Designing a minibinder for a DUF5643 domain-containing protein from Terribacillus

This site asks a binder to solve several chemical problems at once. Its strands, helices and loops place aromatic and methionine side chains near serines, amides and charges of both signs. Covering nonpolar surface releases water, which is usually favorable, but covering a polar group removes hydrogen-bond partners that the binder should replace.

The target, a DUF5643 domain-containing protein from Terribacillus, is represented by a sequence that may be a single domain of it: MGGDKQSGSPSEMNSSELPDVAAFQDEFTRDFIQKSEPTKEGYYSFKSGSNSFTMDFPENLVVIRESYNKDENDGSEMIELSLPKSERDKIDAVPVVKLHYYDFMSSEENSKESITARSSGTLEFKSLESVKSDQHIQYAENKDGIYPGLSGLVWNDNNQQIQIFASVVCKEGLSDEECETKAKPIKDSLVEILSSIQFLKEGNE

The starting design is a 78-residue minibinder: MIAELAVKFDRRKYSKEEAVEYYLKKIKEVLGDIDPSNIRAVVDISEDDEIYGYITFFIELSPEQYEKFKKNLKELQQ

Structure prediction before any mutation:
Amino acid sequence: MGGDKQSGSPSEMNSSELPDVAAFQDEFTRDFIQKSEPTKEGYYSFKSGSNSFTMDFPENLVVIRESYNKDENDGSEMIELSLPKSERDKIDAVPVVKLHYYDFMSSEENSKESITARSSGTLEFKSLESVKSDQHIQYAENKDGIYPGLSGLVWNDNNQQIQIFASVVCKEGLSDEECETKAKPIKDSLVEILSSIQFLKEGNE
Amino acid sequence: MIAELAVKFDRRKYSKEEAVEYYLKKIKEVLGDIDPSNIRAVVDISEDDEIYGYITFFIELSPEQYEKFKKNLKELQQ
């Protein structure tokens, strides 16, 4: 049996056999979910299409097929998470999370400069503790106007990195205060995702 | 030495292929000849940004070219 037999592979199951949440009900997204059992309440185990990393995946989000891209050599992978399209117009604060995986990195300084170049201001990065001694996490809250957000960098000592660009798109008509209030739990979930990232080495079994 | 060059382009006007070609020419003009095997270009076009696409280049440079890169970063991003 290839892959993880435990709990059954979600990609091989009917949607009626899976939890009634977006991560499993979206056909494209379920290909990335390793098990039907949660890693913790509200999260499931995600494995990237390049087989380069895992993370905790929020049950209410999907991978946006139209924005997904992986190079043919598995050296880069671009993943966008958001609410299902059918839900976005119904929700006051919509997360948009982009993860850019690369199998190379020149330096922490260069990666932070690249991340900052996408923002309209200076980012103040904070450290977050990683569960693995060879992984490092830096993140910064975005302070760019009406879009509360978070930028992140996760890397290891083996030239693997993920650059994260996340924002919370609030419905027109919300005050800045209302938007920040609704964005707070979303940003907390983003920090959970960052802390959960684990790079895989070649030949992961 | 590896340089990371992040640029954006107006996706309403240019395809991703056109944008990559434009910036590859700019890189050559500013930094000199670079073996194609020493350049990787990764394009980010997402459904939620209707105006901009982004390209990140990773470029292996000689020390002399890296100094030119640092001095001319703003020119390279135009």

All structures and changes in binding described here are computational predictions, and none is confirmed by experiment. Each step makes one or more mutations in the best binder so far, the incumbent, and compares the variant with it.

Step 1. Binding-wise, the Ile2→Val variant is predicted to be about unchanged. Ile2, on the binder's first strand, rests against the target's Ser106, and its backbone hydrogen-bonds to the target's Asn110. Valine, one carbon smaller, gives up that packing and makes a backbone hydrogen bond to Ser106 instead. The trade appears even, and Ile2 stays.

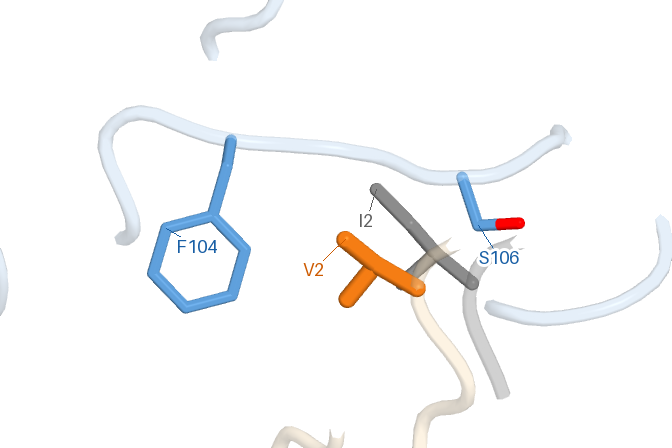
Ile2→Val near the target's Phe104 and Ser106, with the old side chain in gray, the new one in orange and target residues in blue. In every panel, a dashed line is a polar contact in that particular model; the text counts only contacts that most of the models share.

Step 2. Checked in silico, Glu47→Lys looks like a large downgrade. Glu47 sits in a binder loop, lying against the target's Glu66 with a backbone hydrogen bond to its Ser67. The lysine variant cannot be placed reliably on the target. One might expect a positive charge to suit a neighboring glutamate, so the old contacts do not explain the result. Glu47 stays.

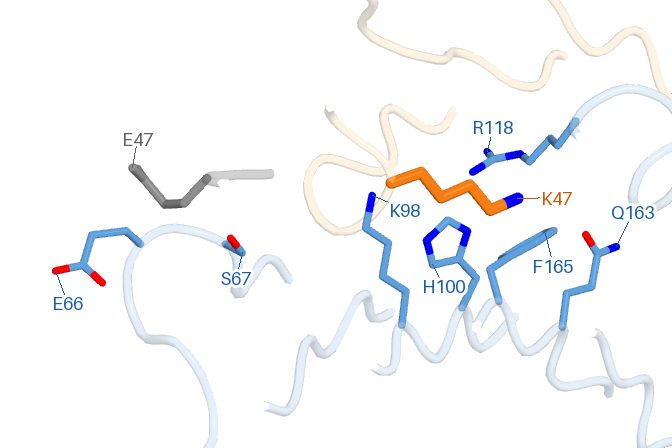
Glu47→Lys laid onto the incumbent's pose, with target residues including Glu66, Ser67 and Lys98.

Step 3. Ser46→Gly yields a binder expected to grip the target about as firmly as the incumbent. This loop serine hydrogen-bonds to the target's Lys98, whereas glycine only grazes Ser67, Glu80 and Lys98. The binder's Asp48 moves against Lys98, and its Arg40 leaves the target's Gly75. The serine's bond seems dispensable, perhaps because binder acids already engage that lysine. The incumbent stands.

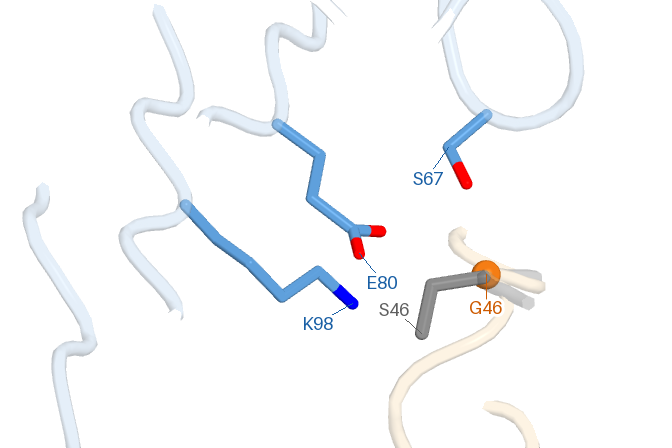
Ser46→Gly with the target's Ser67, Glu80 and Lys98.

Step 4. With Glu4→Asn, predicted binding is greatly improved. Glu4, on the first strand, lies against the target's Ser114 and hydrogen-bonds to it and to Gln163. Asparagine keeps these interactions and adds a backbone hydrogen bond to Asn110, which the binder's Phe69 now also touches, although Arg40 loses contact with the target's Gly75. A short, neutral amide probably satisfies this polar patch without the cost of stripping water from a charge. The variant becomes the incumbent.

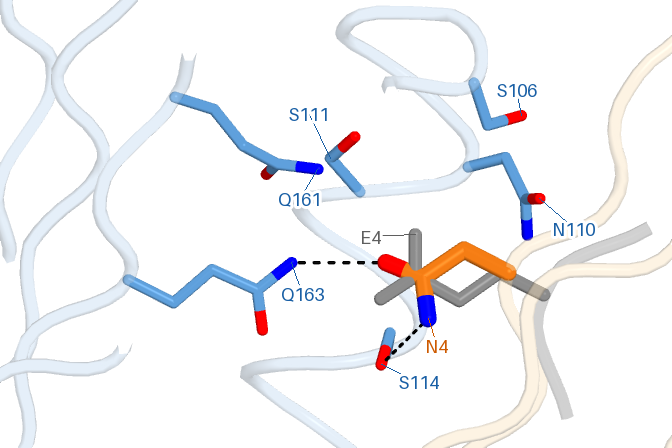
Glu4→Asn with target residues including Asn110, Ser114 and Gln163.

Step 5. Phe69→Trp looks, in the model, like a major downgrade. Phe69 reaches from the binder's second helix to the target's Asn110. With tryptophan, no dependable complex emerges. The larger ring may crowd the interface or disturb the binder's own packing, but there are no new contacts to judge by. Phe69 is kept.

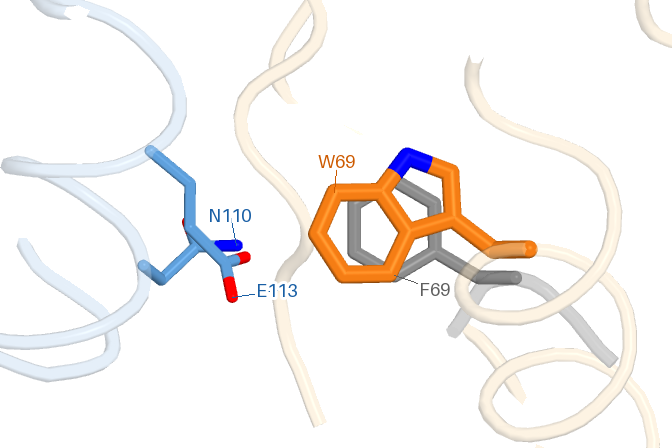
Phe69→Trp beside the target's Asn110 and Glu113.

Step 6. Val42→Tyr gives a binder predicted to hold the target far more firmly. On the second strand, valine touches the target's Met78 and Tyr102. Tyrosine leaves Met78 but spreads across Ser76, Tyr102 and Phe104 and hydrogen-bonds to Asp71, while the binder's Ala6 gains contact with the target's Arg118. A ring tipped with a hydroxyl plausibly suits an aromatic patch with an acid at its edge. Tyr42 joins Asn4 in the incumbent.

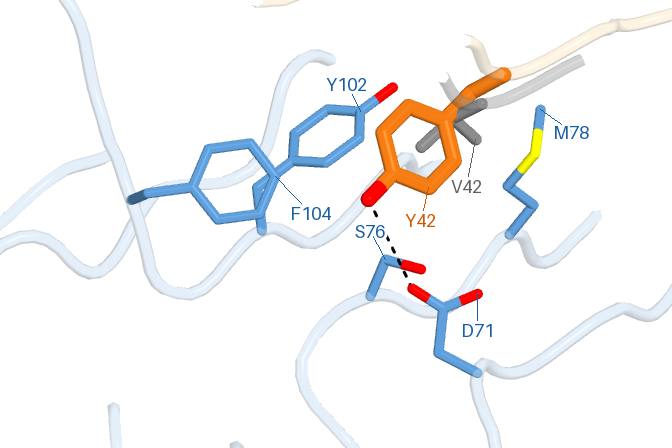
Val42→Tyr with the target's Asp71, Ser76, Met78, Tyr102 and Phe104.

Step 7. For Tyr42→Ile/Glu47→Lys, computed binding is severely impaired. In the incumbent, Tyr42 makes its ring contacts and its bond to the target's Asp71, and Glu47 now forms a salt bridge with the target's Lys85. The variant has no trustworthy position on the target. Lys47 was already damaging alone, possibly through repulsion from that lysine, so this says little about isoleucine. Neither mutation is retained.

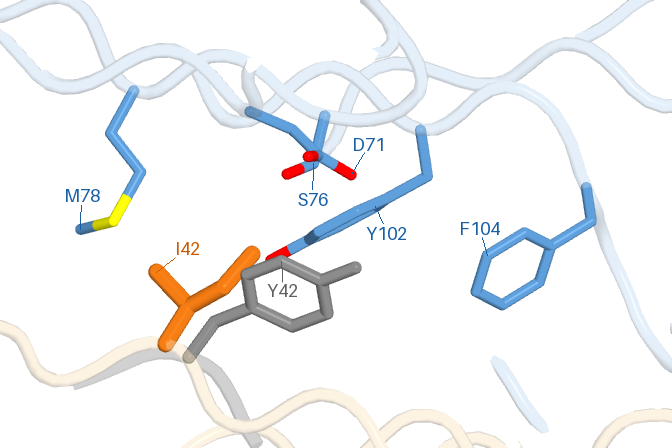
The Tyr42→Ile mutation with target residues including Asp71, Tyr102 and Phe104.

Step 8. Tested computationally, Phe58→Leu/Tyr66→His appears to be a steep downgrade. Phe58, on the third strand, nestles against the target's Tyr102 and Phe104. The binder's Tyr66, on the second helix, only brushes the target's Ser106, Ser107 and Asn110. The variant's placement is too uncertain to interpret. Phe58 has more contact to lose, but this pair cannot assign the blame. The incumbent is unchanged.

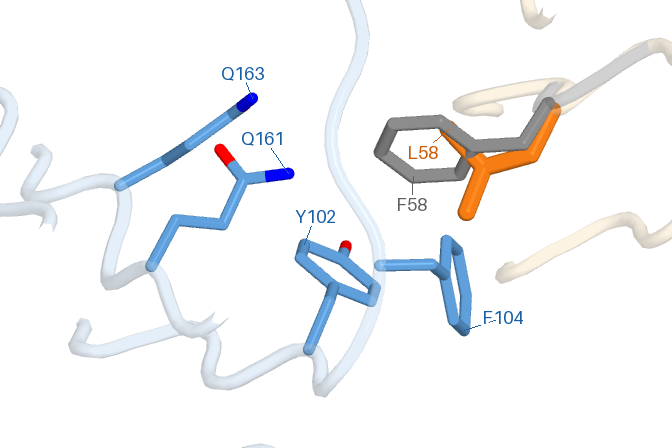
The Phe58→Leu mutation laid onto the incumbent's pose, with the target's Tyr102, Phe104, Gln161 and Gln163.

Step 9. Asn4→Glu/Tyr42→Phe yields a binder expected to grip less firmly than the incumbent. Glu4 hydrogen-bonds to the target's Ser106, Ser111, Ser114 and Gln163 but lacks the backbone bond to Asn110. Phe42 preserves the ring contacts but has no hydroxyl for the target's Asp71, and the binder's Ile2 and Ala6 also lose contacts. Step 4 makes glutamate a suspect despite its added bonds, leaving the hydroxyl's own worth unresolved. Asn4 and Tyr42 remain.

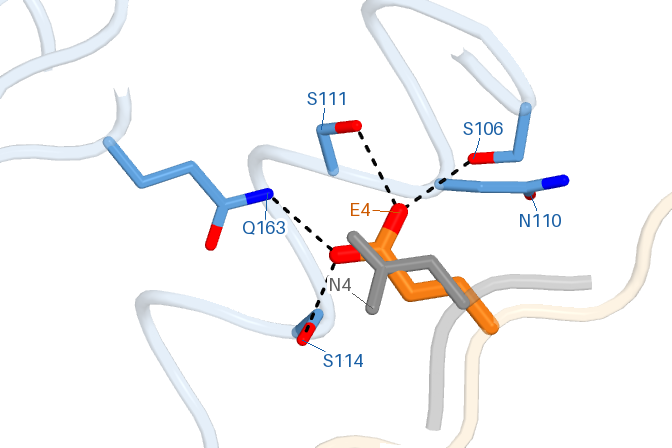
The Asn4→Glu mutation with the target's Ser106, Asn110, Ser111, Ser114 and Gln163.

Step 10. In predicted binding, the Phe58→Leu variant is greatly impaired. Leucine still meets the target's Tyr102 and Phe104 and even reaches Met105. Around it, contacts rearrange: the binder's Ile2 leaves Ser106 for Phe104, and Tyr42 loses Phe104. A branched side chain apparently cannot replace a flat ring here, even when it touches the same partners. This mutation could by itself account for much of step 8. Phe58 stays.

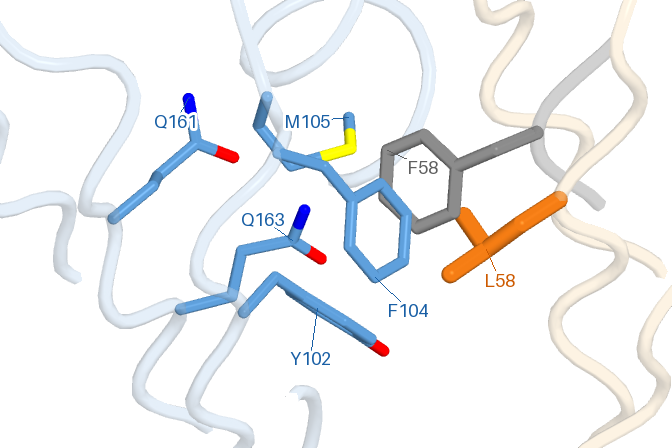
Phe58→Leu with target residues including Tyr102, Phe104 and Met105.

Step 11. Checked in silico, Leu24→Lys looks like a wash. Position 24 is on the binder's first helix, and neither leucine nor lysine makes lasting contact with the target. That probably explains why so large a chemical change registers so little. Leu24 is kept.

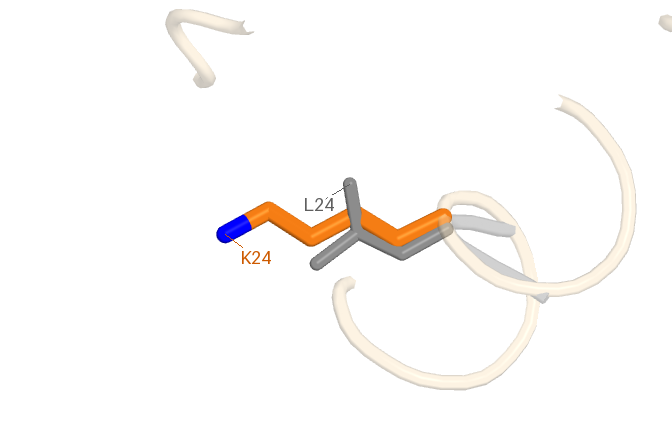
Leu24→Lys, with no target residue close enough to be drawn.

Step 12. Phe58→Trp produces a binder modelled to hold the target less firmly. Tryptophan keeps the contacts with the target's Tyr102 and Phe104, but the binder's Tyr42 loses Phe104, Ile2 loses Met105 and Ala6 loses Arg118. New hydrogen bonds, from Tyr42 to the target's Ser76 and from the binder's Lys8 to the Ser119 backbone, do not compensate. The penalty is milder than leucine's, suggesting that a ring helps but this one is too bulky. Phe58 remains.

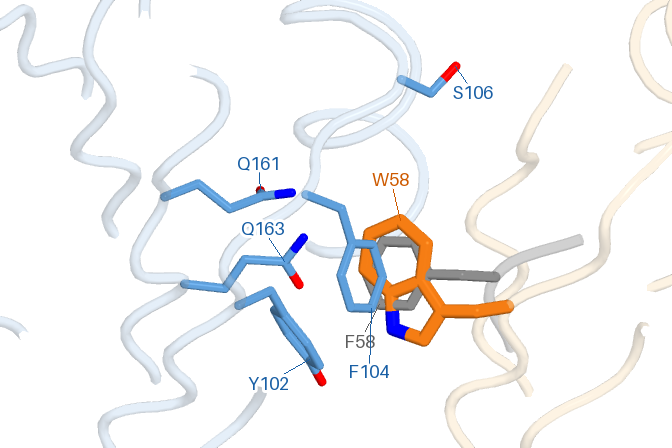
Phe58→Trp with target residues including Tyr102, Phe104 and Ser106.

Step 13. Binding-wise, Asp48→Thr leaves the prediction about unchanged. In the binder loop, Asp48 touches the target's Val96 and forms a salt bridge with Arg88, but sits close to the like-charged Glu80. Threonine keeps Val96 and hydrogen-bonds to Glu80, giving up the salt bridge, while the binder's Asp44 now lies near Glu80. The electrostatic gains and losses may simply cancel. The incumbent stands.

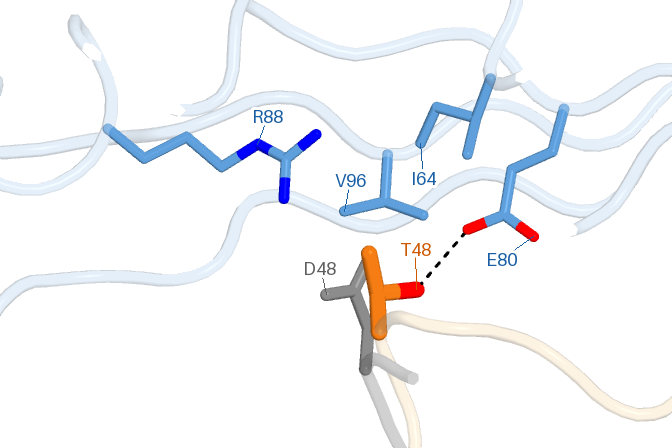
Asp48→Thr with the target's Ile64, Glu80, Arg88 and Val96.

Step 14. Phe58→Val looks, by computation, like a large downgrade. Like leucine, valine touches the target's Met105 as well as Tyr102 and Phe104, and again the binder's Ile2 lets go of Ser106. The binder's Arg40 swaps Phe104 for a salt bridge with Asp71. Taken together, the variants at position 58 suggest a space that needs both the flatness and the size of phenylalanine, which stays.

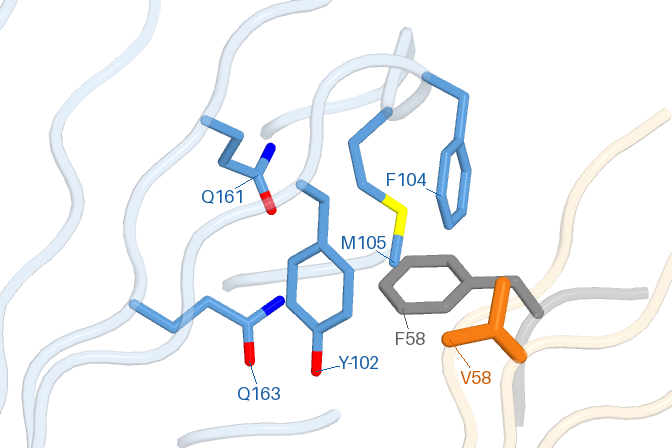
Phe58→Val with target residues including Tyr102, Phe104 and Met105.

Step 15. Asp48→Phe/Glu75→Ile yields a binder predicted to grip more firmly than the incumbent. Phe48 gives up the salt bridge with the target's Arg88, escapes the repulsion from Glu80, and lies across Glu80, Ser82, Arg88 and Val96. A broad ring can cover the hydrocarbon parts of charged side chains, as threonine hardly can. Binder position 75, on the second helix, has no persistent target contact before or after. The contacts point toward Phe48, but the two effects are not separated. Both mutations enter the incumbent.

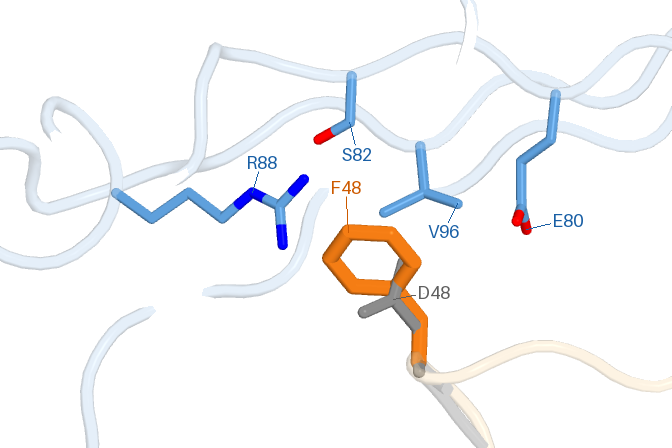
The Asp48→Phe mutation with the target's Glu80, Ser82, Arg88 and Val96.

Step 16. With Asn4→His, expected binding is severely impaired. Histidine still leans on the target's Ser114 but loses the hydrogen bonds to Asn110, Ser114 and Gln163. The binder's Ile2, Ala6 and Tyr42 also lose contact with Met105, Arg118 and Phe104, respectively. A rigid ring probably cannot reproduce the amide's geometry, so polarity alone seems insufficient. Asn4 is kept.

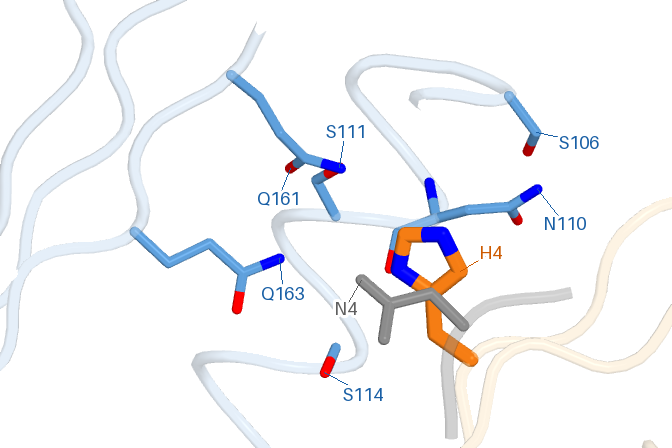
Asn4→His with target residues including Asn110, Ser114 and Gln163.

Step 17. Checked in silico, Tyr42→Ile/Phe48→Asp looks like a downgrade. Ile42 touches the target's Met78 and Tyr102, as valine once did, and misses Asp71, Ser76 and Phe104. Asp48 keeps Val96 but restores the like-charge pairing with Glu80. Nearby, the binder's Ser46 switches from Glu80 to Lys98, and Glu47 from Arg88 to Lys85. Losing either ring could contribute, and their shares are unknown. The incumbent is retained.

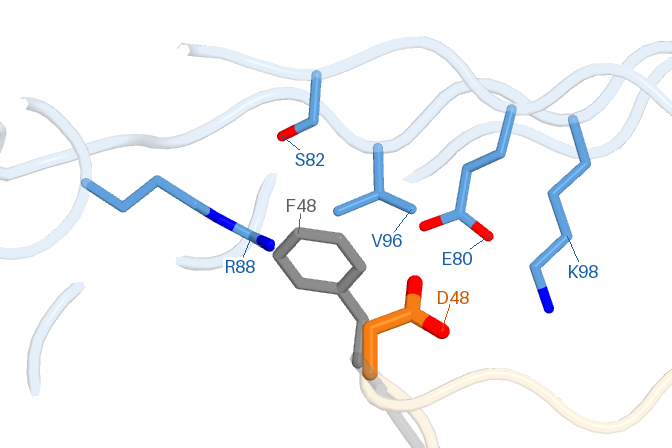
The Phe48→Asp mutation with the target's Glu80, Ser82, Arg88, Val96 and Lys98.

The best design overall comes from step 15 and carries Glu4→Asn/Val42→Tyr/Asp48→Phe/Glu75→Ile. It is predicted to bind far better than the starting design, with a confidently modelled interface.

Its sequence is: MIANLAVKFDRRKYSKEEAVEYYLKKIKEVLGDIDPSNIRAYVDISEFDEIYGYITFFIELSPEQYEKFKKNLKILQQ

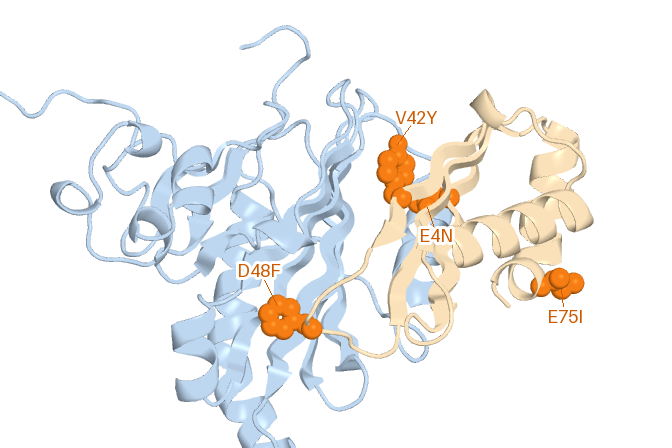
The final complex, with the target in pale blue, the binder in pale orange and side chains that differ from the start as orange spheres.

For this target, the predictions favor well-fitted aromatic rings supported by specific polar contacts. At the target's Tyr102 and Phe104, they favor phenylalanine at binder position 58 and tyrosine at 42, whose hydroxyl reaches Asp71. Against the target's Asn110, Ser114 and Gln163, they favor a short, neutral asparagine at position 4, with Phe69 alongside.

In the binder loop, they favor keeping Glu47 near the target's Lys85 and Arg88 and, more tentatively, placing phenylalanine at 48 over Val96 and its charged neighbors. The binder's Asp44 forms salt bridges with the target's Lys98 and Arg118, and its Tyr54 rests on Arg118, though neither was mutated to test its worth. Binder positions 2, 24 and 46 tolerate the substitutions tried.

The predictions argue against leucine, valine or tryptophan at binder position 58, tryptophan at 69, glutamate or histidine at 4, and lysine at 47. Throughout, they appear to reward a side chain whose shape and chemistry suit its neighbors over one that merely touches more of them.